A nanobody against Peptidase M15, substitution by substitution

The target is Peptidase M15 from Synergistaceae: MRLNDFQITPNFNLREFQCPCCHAVVLHRRLAAAMQRLRGLCACPLVVTSGYRCAPHNAAVGGAANSFHRRGLAADVAVPAGSQSLFREMAKEAGFARTIAYPERSFVHLEVSDE

The starting nanobody, numbered sequentially along its chain: QVQLQESGGGVVGPGGSLRLACAFSGRTSSILVVAWFRQTPGEERDFVAAISWSGSSTSYGDFVEGRFTITRDNAKNTVNLQMNFLKPEDTADYYCAAIAYDSSDFLEIYWGQGTQVTVSS

Predicted starting complex, target first:
Amino acid sequence: MRLNDFQITPNFNLREFQCPCCHAVVLHRRLAAAMQRLRGLCACPLVVTSGYRCAPHNAAVGGAANSFHRRGLAADVAVPAGSQSLFREMAKEAGFARTIAYPERSFVHLEVSDE
Amino acid sequence: QVQLQESGGGVVGPGGSLRLACAFSGRTSSILVVAWFRQTPGEERDFVAAISWSGSSTSYGDFVEGRFTITRDNAKNTVNLQMNFLKPEDTADYYCAAIAYDSSDFLEIYWGQGTQVTVSS
Repeated sequence: MRLNDFQITPNFNLREFQCPCCHAVVLHRRLAAAMQRLRGLCACPLVVTSGYRCAPHNAAVGGAANSFHRRGLAADVAVPAGSQSLFREMAKEAGFARTIAYPERSFVHLEVSDE
Repeated sequence: QVQLQESGGGVVGPGGSLRLACAFSGRTSSILVVAWFRQTPGEERDFVAAISWSGSSTSYGDFVEGRFTITRDNAKNTVNLQMNFLKPEDTADYYCAAIAYDSSDFLEIYWGQGTQVTVSS
């Protein structure tokens, strides 16, 4: 069992937010809470495809140097293209400050505020 | 700052029992999960057990096989690991860890200093 294998909310494990290359994790309370609220609104499991990114990994995937993924304030969630509009409305209700749809890649990027 | 202090380690014969305790002080209201890990020299730390701070949820490493029980004592601010039917392969340094938010609301893992458990054959 890995060091980050801890349930930090009813439906989310800390491992789901770790960087895949180094397994380090940075996670803000606001992101964890908003993800749990969103899970409740959707009433279905959410698959986090990207959480924290260390600097090398963020660069390797083409992320901006100031990406909220670098700061533990963003998560990407797998969402089929046809469901992304509704999903983004639920994310707004859950308290995410910014969302970006990626229908061709079947995910939505979610950010909480940095204050 | 969560501060952790392990106790209860020692030497027992095979089949014996020990009870480990982890006492918490400081910002204990920020704790989400408490866990026990164990480590033998030259190896990575191995997960033993975890309990949510509320006490409502527990999990165990596969090698535990029902022999250990993790509990929380809310009144004493401690988390305990009751270890029964001990085997020589349970010999290790046992560490408690707290997963908690720091003063900036970022999640951190806080480690104790460890307590040695030795099961002599």

Every structure here is computed, and every statement about binding rests on prediction rather than measurement.

Step 1. We begin with Ala35Leu/Phe106Gln, which is predicted to bind far worse than the starting design. In that design, the binder's Ala35 in CDR1 touches target Phe6, while Phe106 in CDR3 rests against target Val26 and His28. The variant has no reliable docking position. Crowding at 35 or the lost ring at 106 could be responsible.

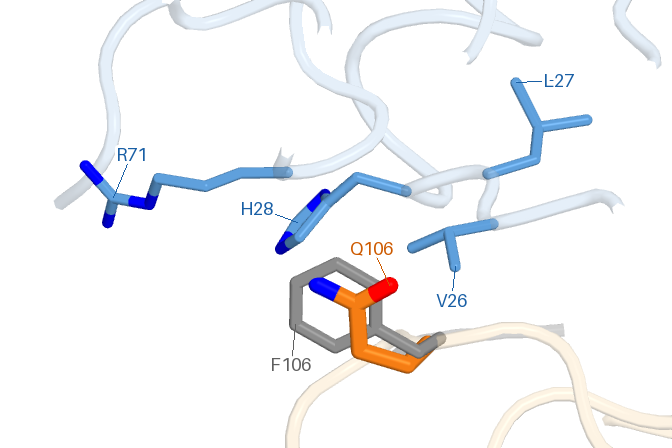
Phe106Gln near target Val26, Leu27, His28 and Arg71, with the old side chain in gray, the new one in orange and target residues in blue. Only one of the repeated predictions is pictured each time, with dashes for its possible hydrogen bonds; the text counts only contacts that most of the models share.

Step 2. Ala50Ile/Phe106Asp is predicted to be severely damaging. Ala50, in the binder's CDR2, has no consistent contact to lose, but aspartate at 106 puts a charge where a ring met target Val26 and His28. Again the model cannot place the binder with confidence, and suspicion falls on the position both steps share.

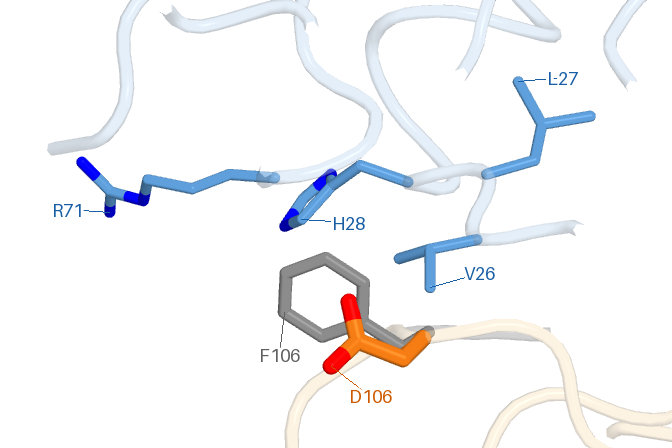
Phe106Asp with target Val26, Leu27, His28 and Arg71.

Step 3. Next comes Tyr101Trp, in CDR3, and the predicted effect is positive. The tyrosine touches only target Arg29, whereas tryptophan spreads across Leu27, His28, Arg29 and Ala32. The larger ring system probably buries more surface where this target loop enters a helix, outweighing a lost contact between framework Phe47 and target Met1. This design becomes the running best.

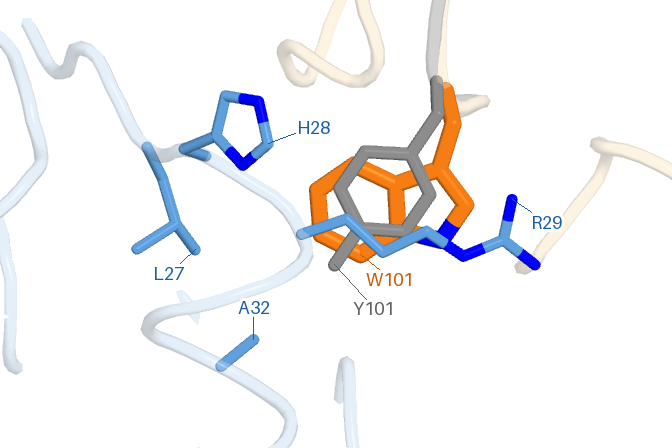
Tyr101Trp with target Leu27, His28, Arg29 and Ala32.

Step 4. Trp101Tyr/Phe106Pro underperforms the running best in silico by a wide margin. It gives up the broad tryptophan contact and removes the phenylalanine, which now lies along target Val26, Leu27 and His28. No dependable complex emerges. Since the starting design docks with Tyr101, proline is the likelier cause, perhaps because it also constrains the CDR3 backbone.

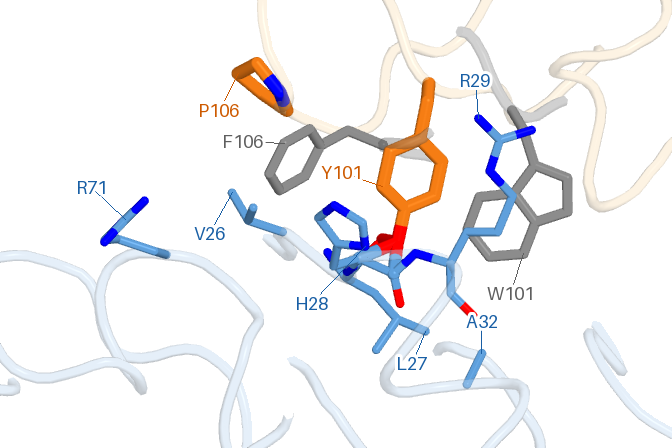
Trp101Tyr/Phe106Pro with target Val26 through Arg29, Ala32 and Arg71.

Step 5. Ser104Met/Asp105Ile is predicted to be strongly deleterious. In the running best, CDR3 Ser104 makes a backbone hydrogen bond to target His28, and Asp105 holds target Arg29 through both a backbone hydrogen bond and a salt bridge. With hydrophobic replacements, the binder's placement becomes uncertain. Isoleucine cannot pair with arginine's charge, though either substitution may contribute.

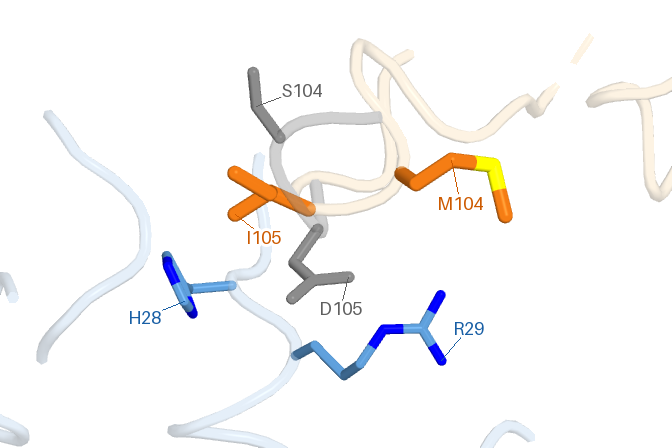
Ser104Met/Asp105Ile with target His28 and Arg29.

Step 6. With Leu32Phe/Ile109Gln, the nanobody is predicted to bind worse. In CDR1, Phe32 keeps leucine's contact with target Ile8 and adds Phe6. In CDR3, Gln109 reaches target Arg2 and hydrogen-bonds to the Leu3 backbone and to Asn4, where isoleucine had no steady partner. The binder's Trp101, however, loses target Ala32. The contacts, mostly gains, do not readily explain the decline.

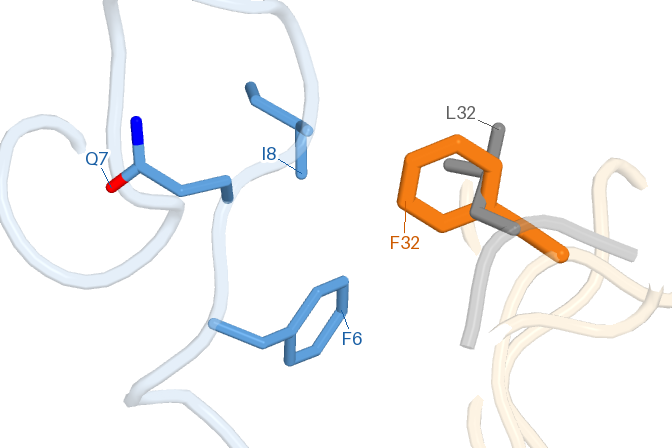
Leu32Phe with target Phe6, Gln7 and Ile8.

Step 7. For Leu32Tyr/Ser104Phe, the predicted effect is negative. Tyr32 stays against target Ile8 and adds a hydrogen bond to its backbone, while Phe104 retains the backbone bond to target His28. Framework Asp46 even gains a salt bridge with target Arg2. Yet Trp101 again loses target Ala32, so the bulkier residues may disturb the fit.

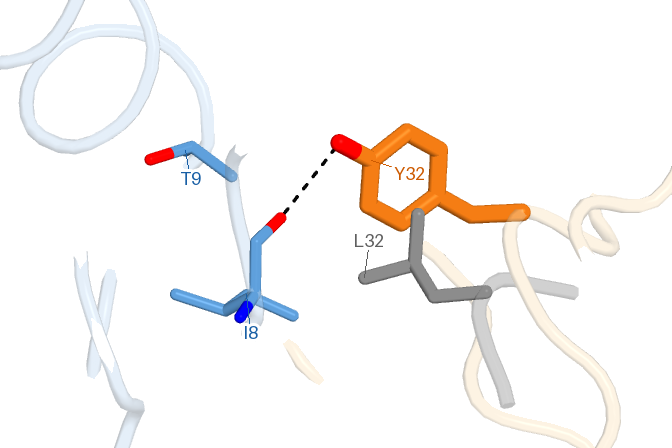
Leu32Tyr with target Ile8 and Thr9.

Step 8. Ala35Gln/Leu107Gly is predicted to bind much worse. CDR3 Leu107 normally contacts target Leu14 and pairs its backbone with target Leu27, but glycine only grazes Ile8 and Arg29. Gln35 trades target Phe6 for a hydrogen bond to the Val25 backbone. The binder shifts, pulling Trp101 off target Leu27 and His28 and breaking Ser104's hydrogen bond. Plausibly, both small nonpolar contacts help hold it in register.

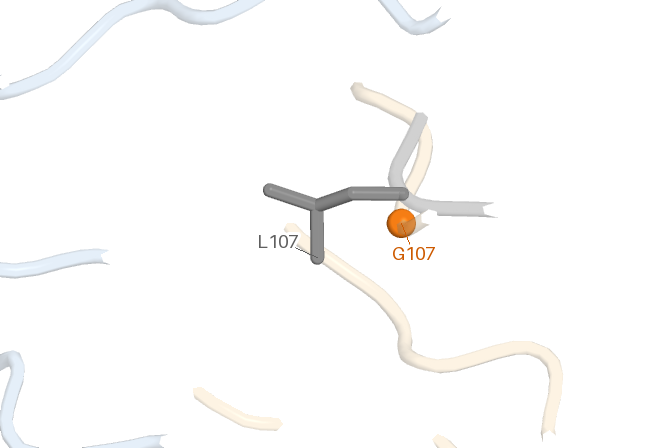
Leu107Gly, with the old binder laid onto the new pose and no target residue near enough to draw.

Step 9. Leu32Tyr/Trp101Tyr is predicted to be highly damaging. This time Tyr32 finds no stable partner, giving up target Ile8, and Tyr101 retreats to target Arg29 alone. Step 3 already favors tryptophan over tyrosine at 101, and the lost CDR1 contact probably adds to the cost.

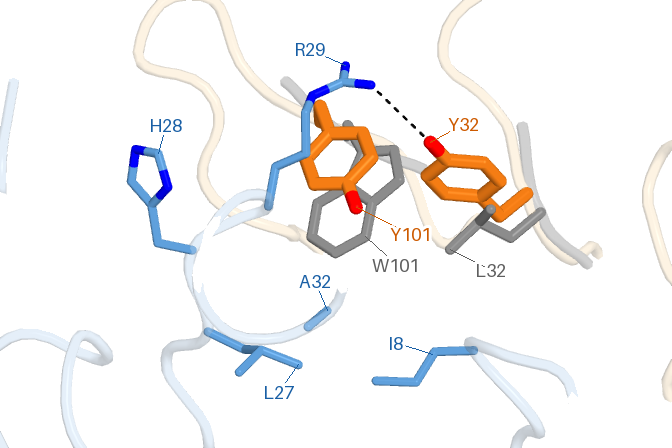
Leu32Tyr/Trp101Tyr with target Ile8, Leu27, His28, Arg29 and Ala32.

Step 10. The predicted effect of Asp105Ala/Phe106Asp is strongly negative. It removes both the charge that pairs with target Arg29 and the ring along target Val26 to His28, and no trustworthy binding mode remains. An aspartate one position over apparently cannot make up for these losses.

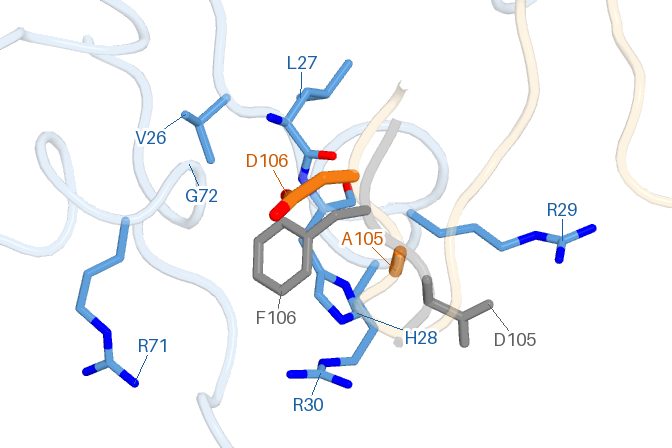
Asp105Ala/Phe106Asp laid onto the earlier design's pose, with target Val26 through Arg30, Arg71 and Gly72.

Step 11. Ala35Phe/Leu107Phe underperforms in silico. Phe107 preserves the contact with target Leu14 and the backbone bond to Leu27, and also reaches Phe6 and Val25. Phe35 meets target Leu3 rather than Phe6. The added rings may overfill this hydrophobic patch, although the contacts themselves reveal no clear defect.

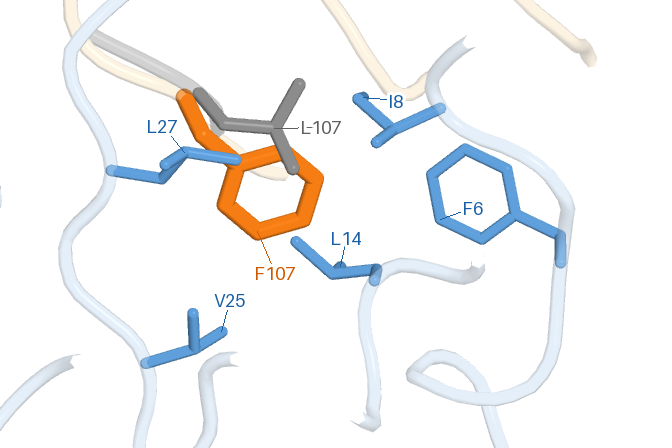
Leu107Phe with target Phe6, Ile8, Leu14, Val25 and Leu27.

Step 12. Leu32Met/Ile99Leu, a conservative pair, is predicted to be deleterious. Met32 still touches target Ile8, and Leu99 in CDR3 keeps isoleucine's contact with target Phe6 while adding Leu14. No partner is lost, so the contacts leave this result unexplained.

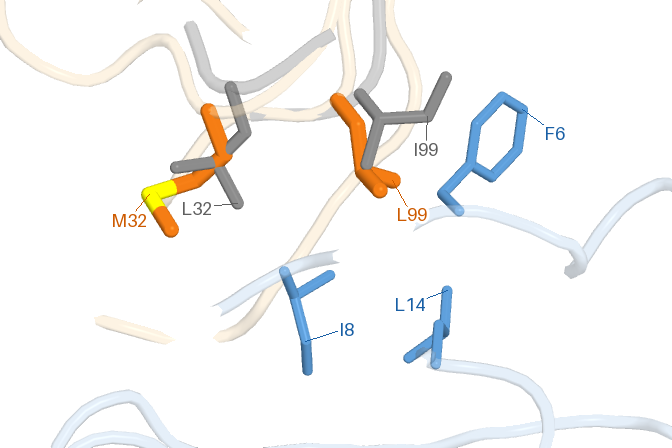
Leu32Met/Ile99Leu with target Phe6, Ile8 and Leu14.

Step 13. Phe106Ser, on its own, is predicted to bind far worse. Where the ring covers target Val26, Leu27 and His28, serine just brushes the first two. This isolates the importance of Phe106, probably as a broad nonpolar surface, and fits the results with glutamine, aspartate and proline there.

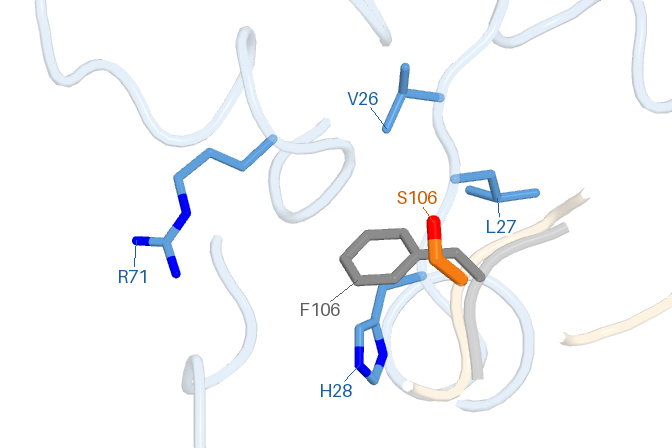
Phe106Ser with target Val26, Leu27, His28 and Arg71.

Step 14. Ser104Ala/Asp105Phe underperforms heavily in silico. The backbone hydrogen bonds to target His28 and Arg29 survive, and Phe105 still lies against both residues. What disappears is the salt bridge to Arg29. That suggests the negative charge matters, although the loss of serine's hydroxyl is not tested separately.

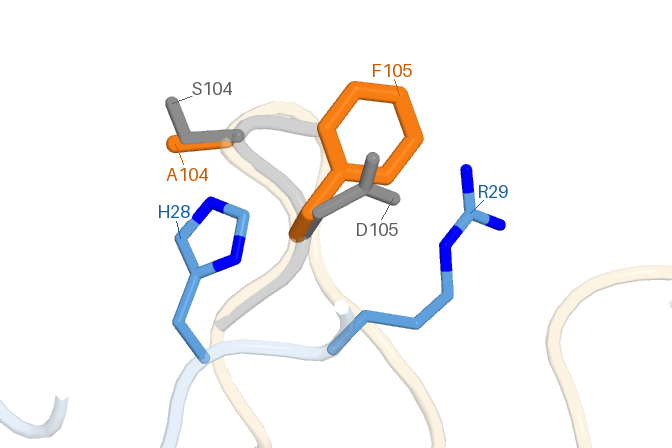
Ser104Ala/Asp105Phe with target His28 and Arg29.

Step 15. Ser52Asn/Ile99Tyr is predicted to be advantageous. Position 52, in CDR2, makes no lasting contact before or after. At 99, isoleucine touches only target Phe6, whereas tyrosine contacts Leu3, Phe6 and Leu14 and hydrogen-bonds to the Leu3 backbone. The binder's Ile109 also gains target Leu3. A ring with a polar tip seems suited to a nonpolar patch edged by exposed backbone. Both substitutions enter the running best.

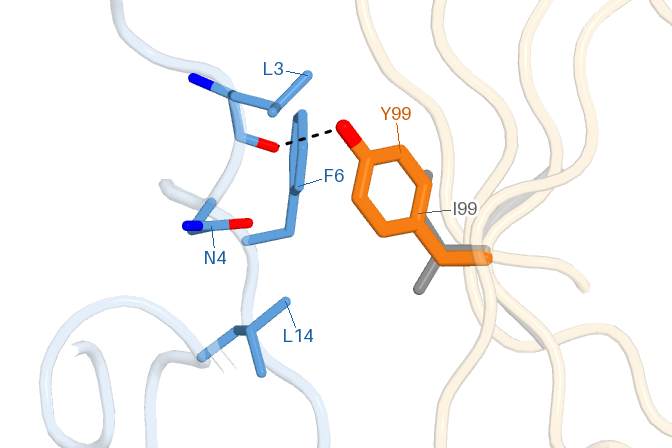
Ile99Tyr with target Leu3, Asn4, Phe6 and Leu14.

Step 16. Leu32Ile/Leu107Ile outperforms the running best in silico. Ile32 keeps the contact with target Ile8. Ile107 retains target Leu14 and the backbone bond to Leu27, and now also nestles against Leu27, while framework Phe37 gains target Phe6. Branching nearer the backbone may refine the fit without adding bulk. We cannot divide the credit, and both are carried forward.

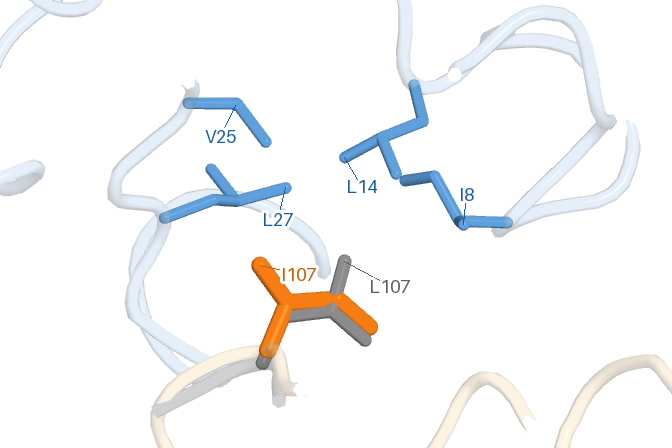
Leu107Ile with target Ile8, Leu14, Val25 and Leu27.

Step 17. Trp101Arg/Ser104His is predicted to be severely deleterious. The tryptophan's surface against target Leu27 to Ala32 is gone, as is the small serine beside target His28, and the model finds no convincing placement. Arginine at 101 would bring a positive charge close to target Arg29, so repulsion may compound the loss.

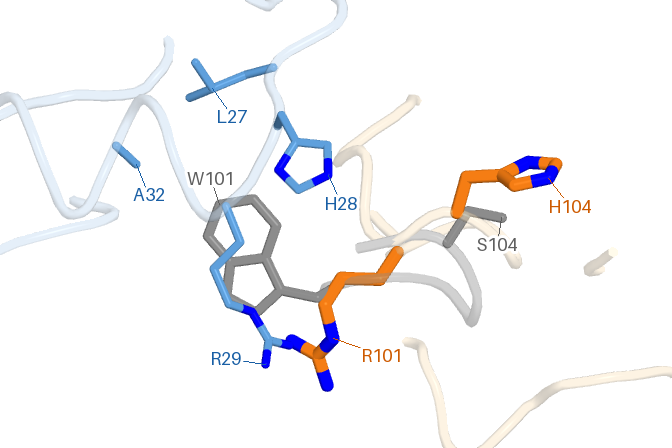
Trp101Arg/Ser104His with target Leu27, His28, Arg29 and Ala32.

Step 18. With Tyr99Leu alone, the design is predicted to bind worse. Leucine keeps target Phe6 and Leu14 but loses Leu3, including the hydrogen bond, and framework Phe47 slips off target Phe6. Asn52 is still present, which supports tyrosine as the likely source of the gain in step 15.

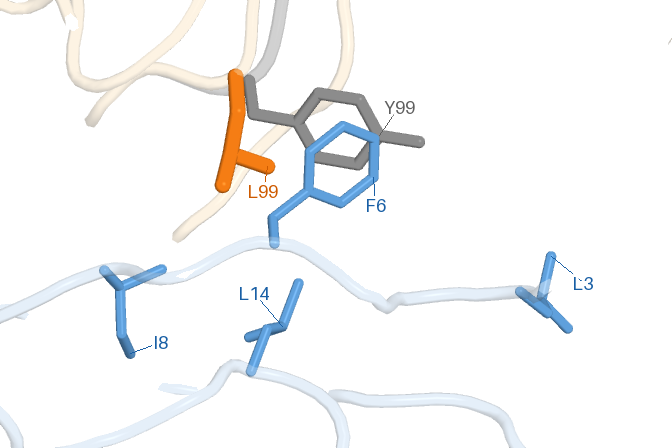
Tyr99Leu with target Leu3, Phe6, Ile8 and Leu14.

Step 19. For Trp101Thr/Ser104Thr, the predicted effect is sharply negative. Thr104 maintains the backbone bond to target His28, but Thr101 reaches only target Arg29, and Ile107 loses target Leu14. Threonine is presumably too small to cover the surface that tryptophan does.

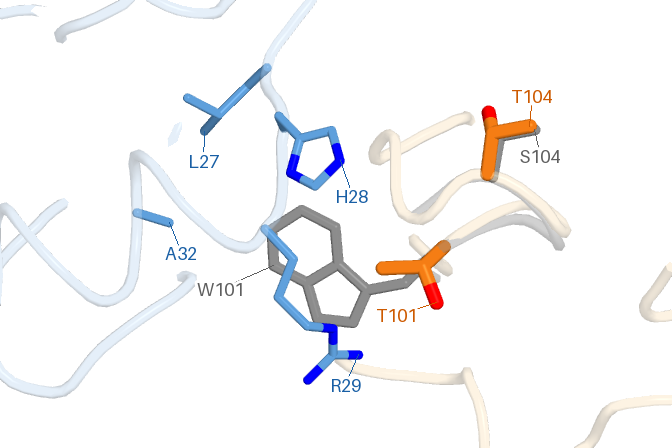
Trp101Thr/Ser104Thr with target Leu27, His28, Arg29 and Ala32.

The best design overall comes from step 16 and carries Leu32Ile/Ser52Asn/Ile99Tyr/Tyr101Trp/Leu107Ile. It is predicted to bind far better than the start, with a confidently modelled interface.

Its sequence is: QVQLQESGGGVVGPGGSLRLACAFSGRTSSIIVVAWFRQTPGEERDFVAAINWSGSSTSYGDFVEGRFTITRDNAKNTVNLQMNFLKPEDTADYYCAAYAWDSSDFIEIYWGQGTQVTVSS

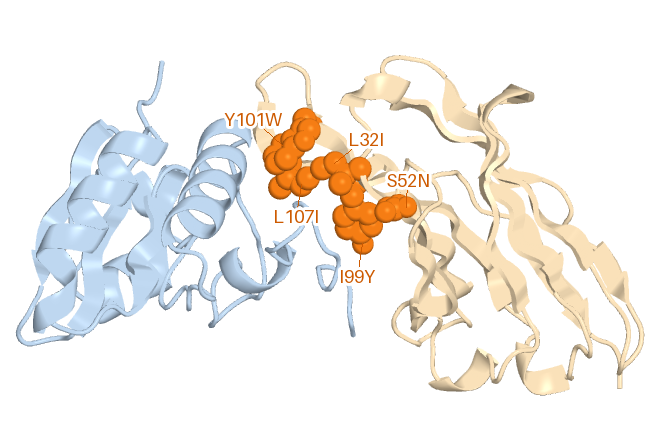
The whole final complex, with the target in pale blue, the binder in pale orange and side chains that differ from the start as orange spheres.

So what does this target want? The predictions favor a CDR3 that follows the target from Val26 to Arg29, secured by backbone hydrogen bonds from binder positions 104, 105 and 107. Along that stretch they favor tryptophan at 101, reaching to target Ala32, a negative charge at 105 for target Arg29, and phenylalanine at 106. Serine is the safest choice at 104, though it is never changed alone.

They also favor close hydrophobic contact with target Leu3, Phe6, Ile8 and Leu14. On the binder, that means tyrosine at 99, able to both cover this patch and bond to its backbone, with medium-sized aliphatic residues at 32 and 107, best as a pair of isoleucines. Val33, Ala35, Phe37, Phe47 and Ala50 surround target Phe6, while Ile109 and Trp111 meet target Leu3.

The predictions argue against shrinking 101, losing the charge at 105 or replacing the ring at 106. Variants with rings at 32 or 107, glycine at 107 or larger residues at 35 also fare worse, although always alongside another substitution. Extra contacts alone are a poor guide, and the favored designs add them while keeping the existing CDR3 anchors in place.